The starting design was a 113-residue nanobody that found no well-defined position on its target, a Post-SET domain-containing protein from Plasmodiophoridae. All structures and changes in binding described here were computed, and none was measured.

Target sequence: MSLFADAPAPSIVASDGVRPEPQLFTFRHDSSGKFVAAVAALKTGTTVFEEVGEVRSLPDKYTLQLDDGQHMLCAGPLIFCNHSCEPNCKAQVEYGLVRMVAIKQINAGDPITFDYNTTEWDMASPFDCICGASNCKKRVAGFKNLTPAQKADIDRALMSPFILEKATQPAKQA

Starting nanobody: EVQLVESGGGVVQPGGSLRLSCVASRIDFSSNTMAWYRQTPGNQRDWLATITSRGGTAYADSVKGRFTVSRDNAKNTVYLQMNSLRPEDTALYYCRDSNDGYWGQGTLVTVSS

Residues were numbered sequentially along each chain, not by an antibody scheme. Each candidate was made by substitution in the current lead, initially the starting nanobody, and compared with it.

The first candidate carried p.Asn99Tyr in CDR3. Without a settled pose, Asn99 had no assignable partners. The candidate scored below the lead. Its placement was also uncertain, so no contact explained the response to the aromatic ring.

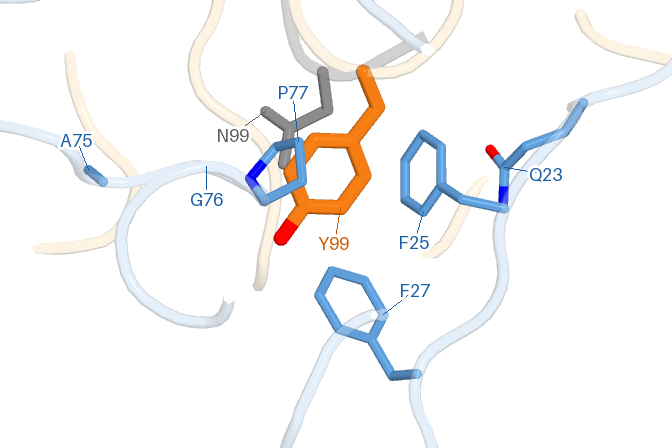
Close-up of p.Asn99Tyr, the old binder overlaid on the new pose, with the old side chain gray, the new one orange and target Gln23, Phe25, Phe27 and Pro77 blue. The close-ups each come from a single predicted structure, whose polar contacts are dashed; some don't hold up in repeat predictions, and the text doesn't count them.

In CDR2, p.Ala58Phe enlarged a small side chain whose neighbours on the target were likewise unknown. This was a poorer predicted binder. The added hydrophobic surface brought no dependable pose, and Ala58 stayed.

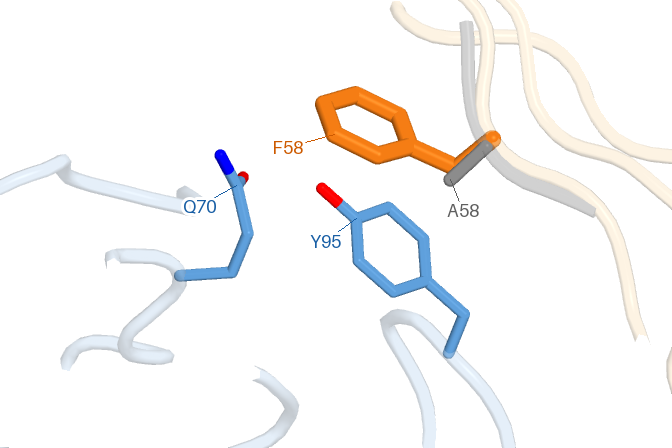
The p.Ala58Phe site, overlaid on the new pose, with target Gln70 and Tyr95.

The next candidate paired p.Thr50Ile in CDR2 with p.Ser98Asp in CDR3, exchanging two hydroxyl-bearing residues without known contacts for a hydrophobe and an acid. The pair was expected to hurt binding. The complex remained ill defined, and the two effects could not be separated.

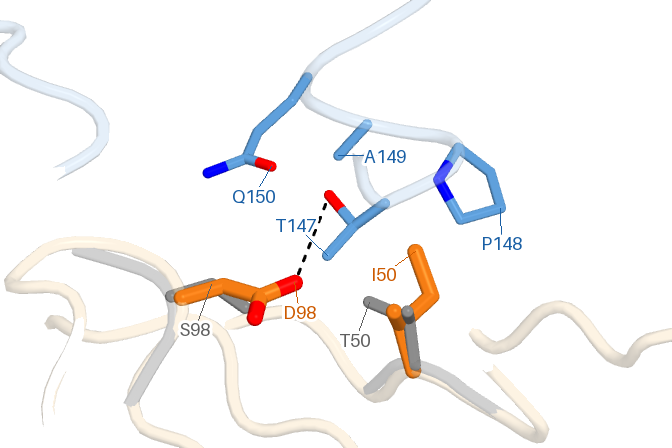
Overlay of p.Thr50Ile and p.Ser98Asp with target Thr147, Pro148, Ala149 and Gln150.

Another pair, p.Thr33Gly in CDR1 and p.Ser98Arg, removed one side chain and made the other long and positive. Neither original residue had an established partner. The candidate scored below the lead, again without a reliable placement from which to infer a cause.

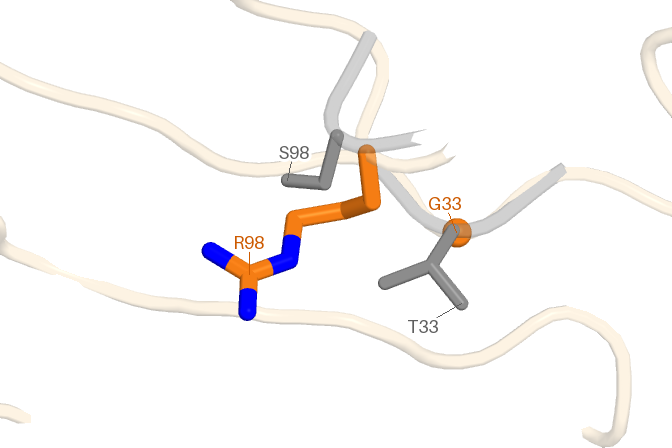
Overlay of p.Thr33Gly and p.Ser98Arg, with no target residue near enough to draw.

The combination of p.Thr33Glu and p.Asn99Trp put an acid in CDR1 and a bulky indole in CDR3, at positions still lacking defined contacts. Predicted binding was poorer. No clear pose emerged, and neither substitution could be blamed alone.

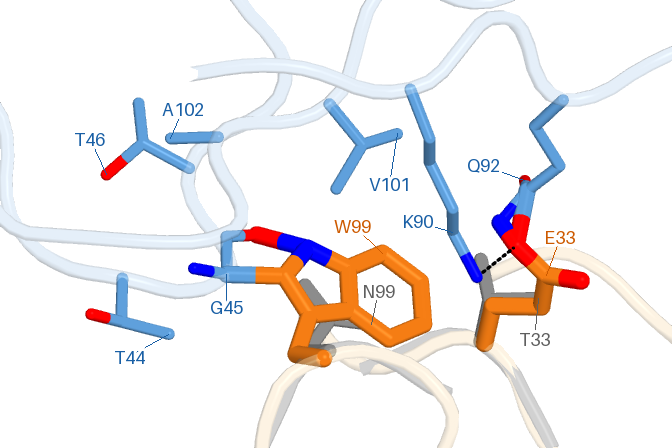
Overlay of p.Thr33Glu and p.Asn99Trp with target residues including Thr44, Lys90, Gln92 and Val101.

With p.Arg54Thr, a long cationic CDR2 residue of unknown contacts became short and neutral. The candidate scored about level with the lead. Thr54 made no consistent contact with the target, and the starting design remained the current lead.

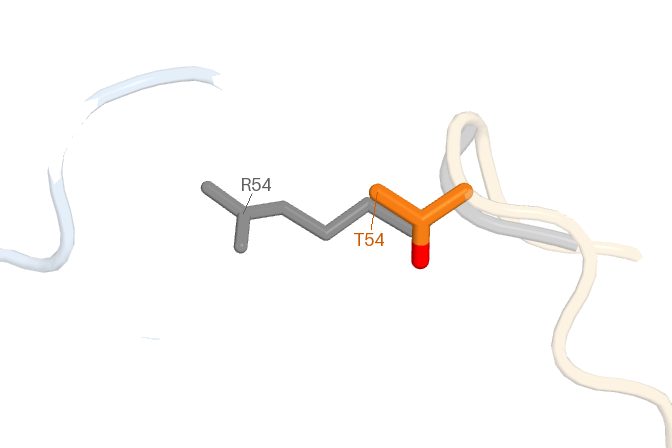
Overlay of p.Arg54Thr, with no target residue within drawing distance.

Also in CDR2, p.Gly56Gln added a polar side chain at a glycine that had no assignable contacts. This candidate scored far above the starting design and became the current lead. The nanobody now had a defined pose, although Gln56 only grazed target Glu50 and Val52, both in a strand. Such light contact hardly explained so large a gain. Replacing a flexible glycine may have restricted CDR2 to a shape that let other residues engage.

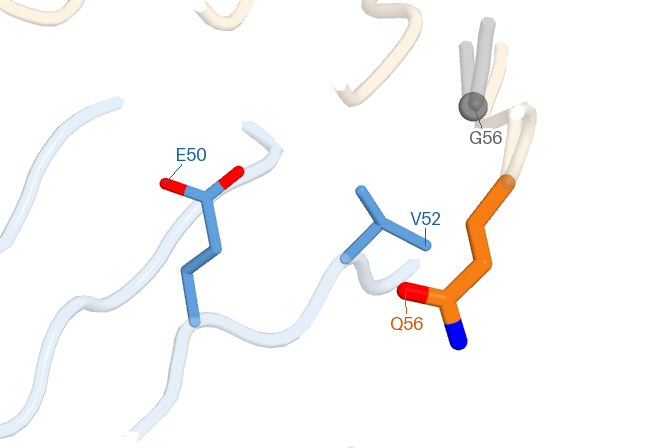
Close-up of p.Gly56Gln with target Glu50 and Val52.

On this lead, p.Thr33Arg replaced a threonine that hydrogen-bonded to target Glu50 and rested against target Leu97. The result was a far poorer predicted binder, and the defined pose was lost. Arginine might seem a natural partner for a glutamate, but it was probably too long for a site where threonine supplied both a hydroxyl and a small nonpolar surface at close range.

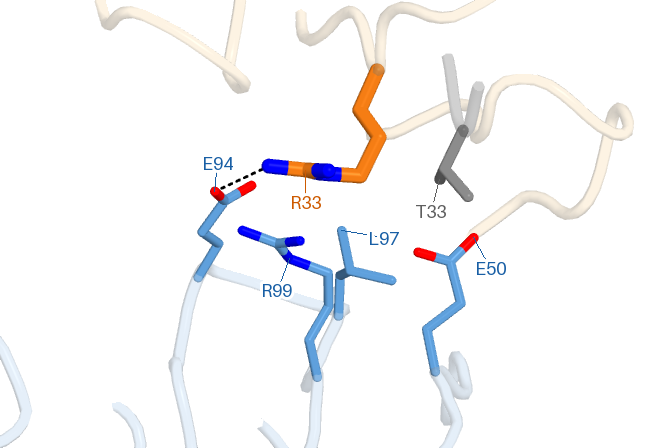
The p.Thr33Arg site with target Glu50, Glu94, Leu97 and Arg99.

In CDR3, p.Arg96Leu changed an arginine that formed a salt bridge with target Glu94. The substitution was expected to hurt greatly, and the nanobody could no longer be placed reliably. Leucine cannot pair with a carboxylate, which suggested that the salt bridge was an anchor of the modelled interface. Arg96 was retained.

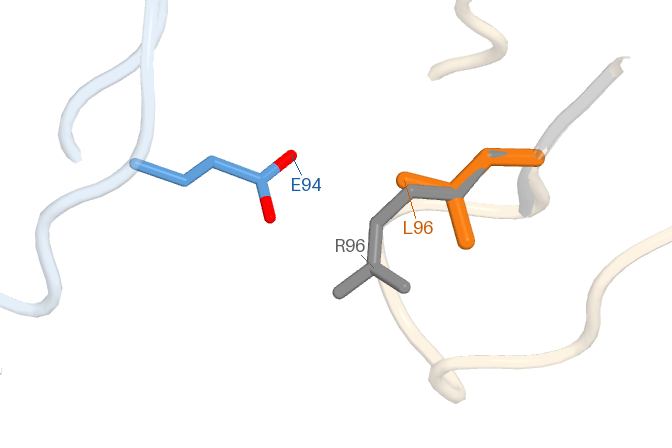
The p.Arg96Leu variant laid onto the earlier pose, with target Glu94.

The substitution p.Ser98Thr added a methyl group to a serine that hydrogen-bonded to target Glu94 and made a backbone hydrogen bond with target Arg99. It scored above the lead and was carried forward. Thr98 kept the backbone bond, gained another hydrogen bond to Arg99, and lay against target Glu94 and Leu97, though the bond to Glu94 was gone. The branched side chain probably filled space over these strand residues while preserving a useful hydroxyl.

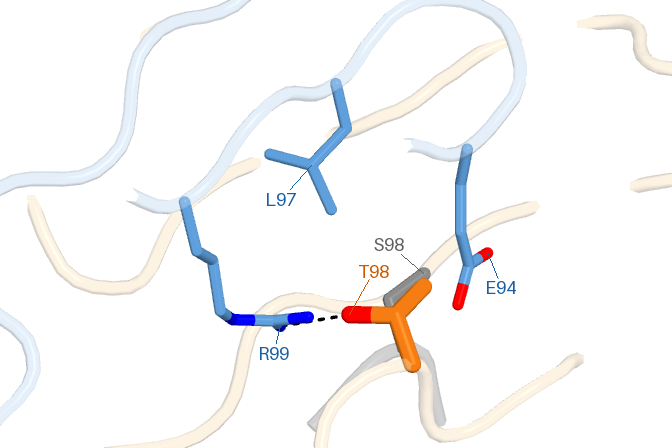
Close-up of p.Ser98Thr with target Glu94, Leu97 and Arg99.

Next came p.Asn32Arg in CDR1 together with p.Arg54Gln. Asn32 had no persistent partner, while Arg54 leaned on target Glu21 and hydrogen-bonded to its backbone. The candidate was a better predicted binder and became the current lead. Arg32 also lacked a lasting contact, Gln54 preserved both interactions with Glu21, and binder Asn99 newly settled against target Arg99. A neutral amide apparently sufficed for the backbone bond, but this candidate alone could not assign the gain to either substitution.

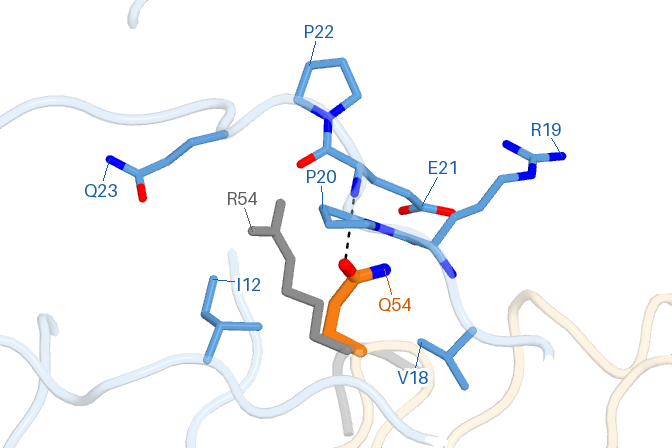
The p.Arg54Gln site with target residues including Val18, Arg19, Pro20 and Glu21.

With p.Ser53Tyr, a large ring replaced a CDR2 serine that only brushed target Val18 and Glu50. Predicted binding was essentially unchanged, so Ser53 stayed. Tyr53 packed against Glu50, but the pose shifted and two hydrogen bonds to the target backbone disappeared, from binder Gln54 to Glu21 and from binder Asn73 to Gly17. The new packing and the lost bonds may have cancelled out.

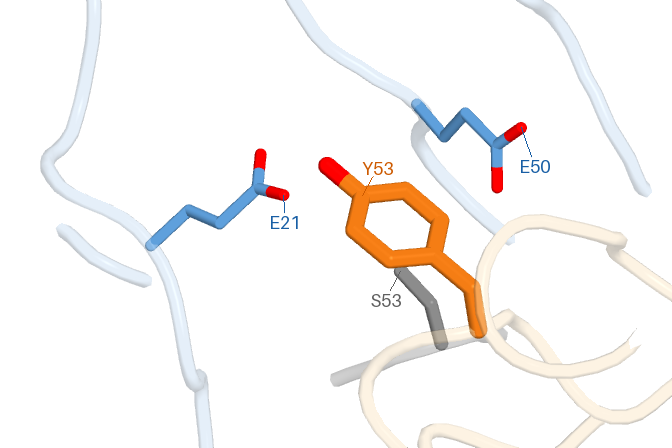
Close-up of p.Ser53Tyr with target Glu21 and Glu50.

Two positions along, p.Gly55Ala altered a glycine in marginal contact with target Ser15 and Val18. It was expected to help and joined the current lead. The new methyl group met target Ile12, while binder Gln54 gave up its hydrogen bond to the backbone of target Glu21 and bonded to that of target Arg19. A small hydrophobic contact plausibly accounted for the gain, perhaps aided by a stiffer CDR2.

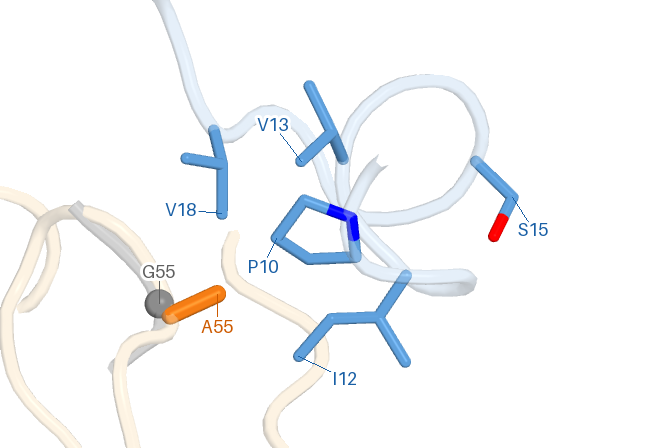
The p.Gly55Ala site with target Pro10, Ile12, Val13, Ser15 and Val18.

The substitution p.Gln54Gly then removed the side chain that reached the backbone of target Arg19. This candidate scored below the lead. Gly54 merely skimmed target Val13 and Val18. Loss of the hydrogen bond was the likely cost, and extra loop flexibility may have added to it.

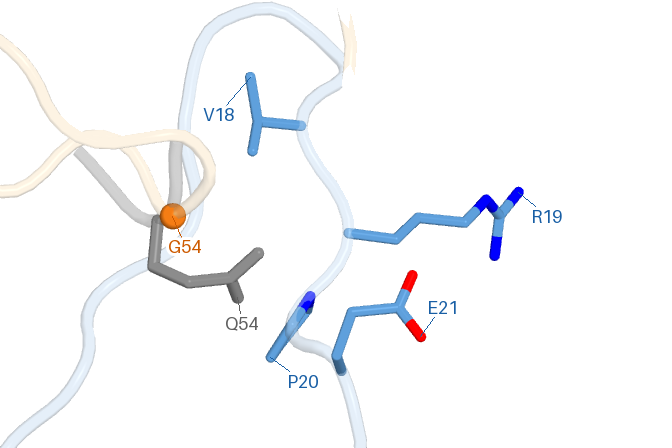
Close-up of p.Gln54Gly with target Val18, Arg19, Pro20 and Glu21.

Back in CDR3, p.Asn99Leu exchanged an amide lying against target Arg99 for a hydrocarbon of similar size. The candidate scored on a par with the lead and was not adopted. Leu99 lay against the same arginine, suggesting that this contact depended more on size and shape than on polarity.

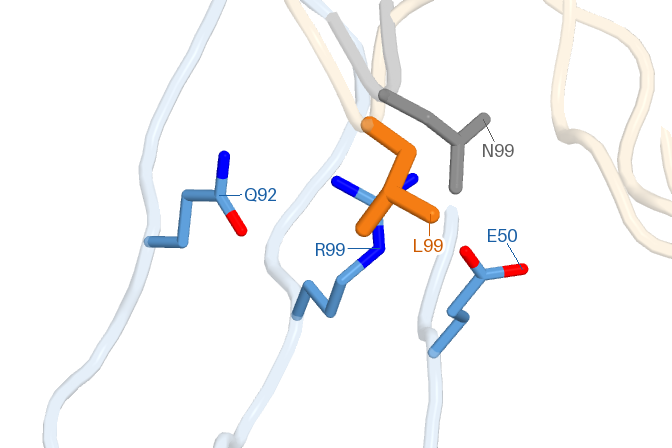
The p.Asn99Leu site with target Glu50, Gln92 and Arg99.

Another candidate combined p.Tyr59Glu in CDR2 with p.Asn99Thr. Tyr59 lightly touched target Glu54, and Asn99 still rested on target Arg99. Together the substitutions gave a poorer predicted binder. Glu59 held no stable contact, and Thr99 scarcely reached the arginine. Repulsion from target Glu54, reduced packing at binder position 99, or both could have been responsible.

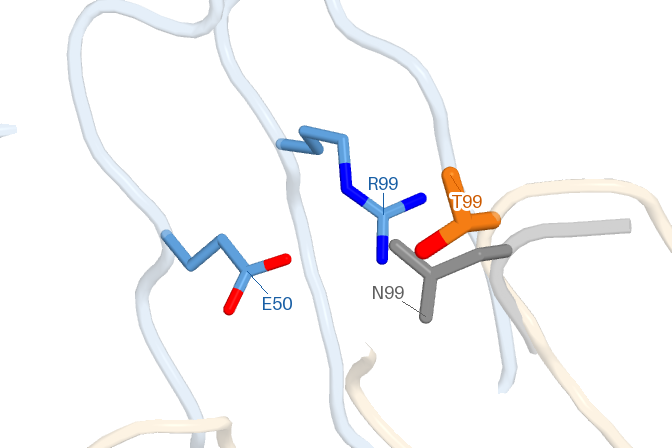
Close-up of p.Asn99Thr with target Glu50 and Arg99.

With p.Gln54Arg, the original arginine returned in place of the glutamine bonded to the backbone of target Arg19. The reversion was expected to hurt. Arg54 formed both a salt bridge with target Glu21 and a hydrogen bond to its backbone, yet the framework lost contacts. Binder Arg71 left target Val18, and binder Asn73 lost its backbone-to-backbone hydrogen bond with target Asp16 and its packing against target Gly17. These losses probably outweighed the new charge pair. The comparison favored glutamine in this background and left the contribution of Arg32 unknown.

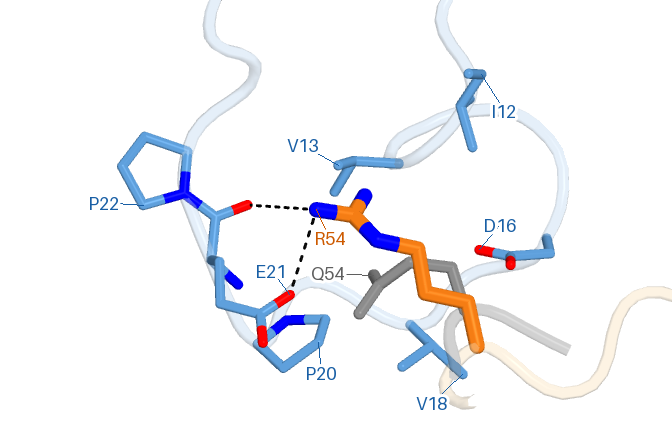
The p.Gln54Arg site with target residues including Asp16, Val18, Pro20 and Glu21.

The best design overall carried p.Asn32Arg, p.Arg54Gln, p.Gly55Ala, p.Gly56Gln and p.Ser98Thr. It was a far better predicted binder than the starting nanobody, and its interface was modelled with confidence.

Final sequence: EVQLVESGGGVVQPGGSLRLSCVASRIDFSSRTMAWYRQTPGNQRDWLATITSQAQTAYADSVKGRFTVSRDNAKNTVYLQMNSLRPEDTALYYCRDTNDGYWGQGTLVTVSS

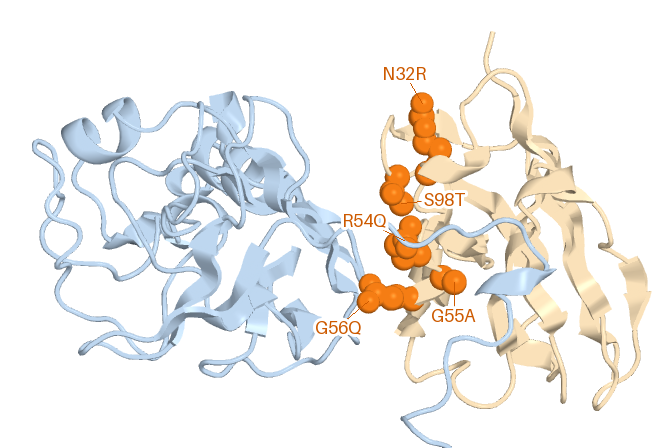
The whole final complex, with the target pale blue, the binder pale orange and the side chains that differ from the start as orange spheres.

Against the target's strands, the predictions favored a positive charge at binder position 96 to pair with target Glu94, and compact, hydroxyl-bearing threonines at 33 and 98. Both threonines touched target Leu97, and they hydrogen-bonded to target Glu50 and Arg99, respectively. Binder position 99 accepted either asparagine or leucine against target Arg99.

In CDR2, the predictions favored a neutral hydrogen-bonding glutamine at 54 for the backbone of the target's N-terminal loop, a small nonpolar alanine at 55 for target Ile12, and glutamine over glycine at 56, possibly for loop shape. Binder Ala58 sat against target Val52. The framework also took part: Arg71 and Asn73 held the target loop from Asp16 to Val18, Trp47 covered target Val55, Tyr95 and Gly96, and Lys64 formed a salt bridge with target Glu54. Binder Asp61 placed a like charge near that glutamate, a possible liability that went untested.

The predictions argued against a long cationic side chain at binder position 33, loss of the arginine at 96, and either glycine or arginine at 54. They also gave no reward to larger CDR2 side chains that gained a local contact while breaking existing hydrogen bonds to the target loop.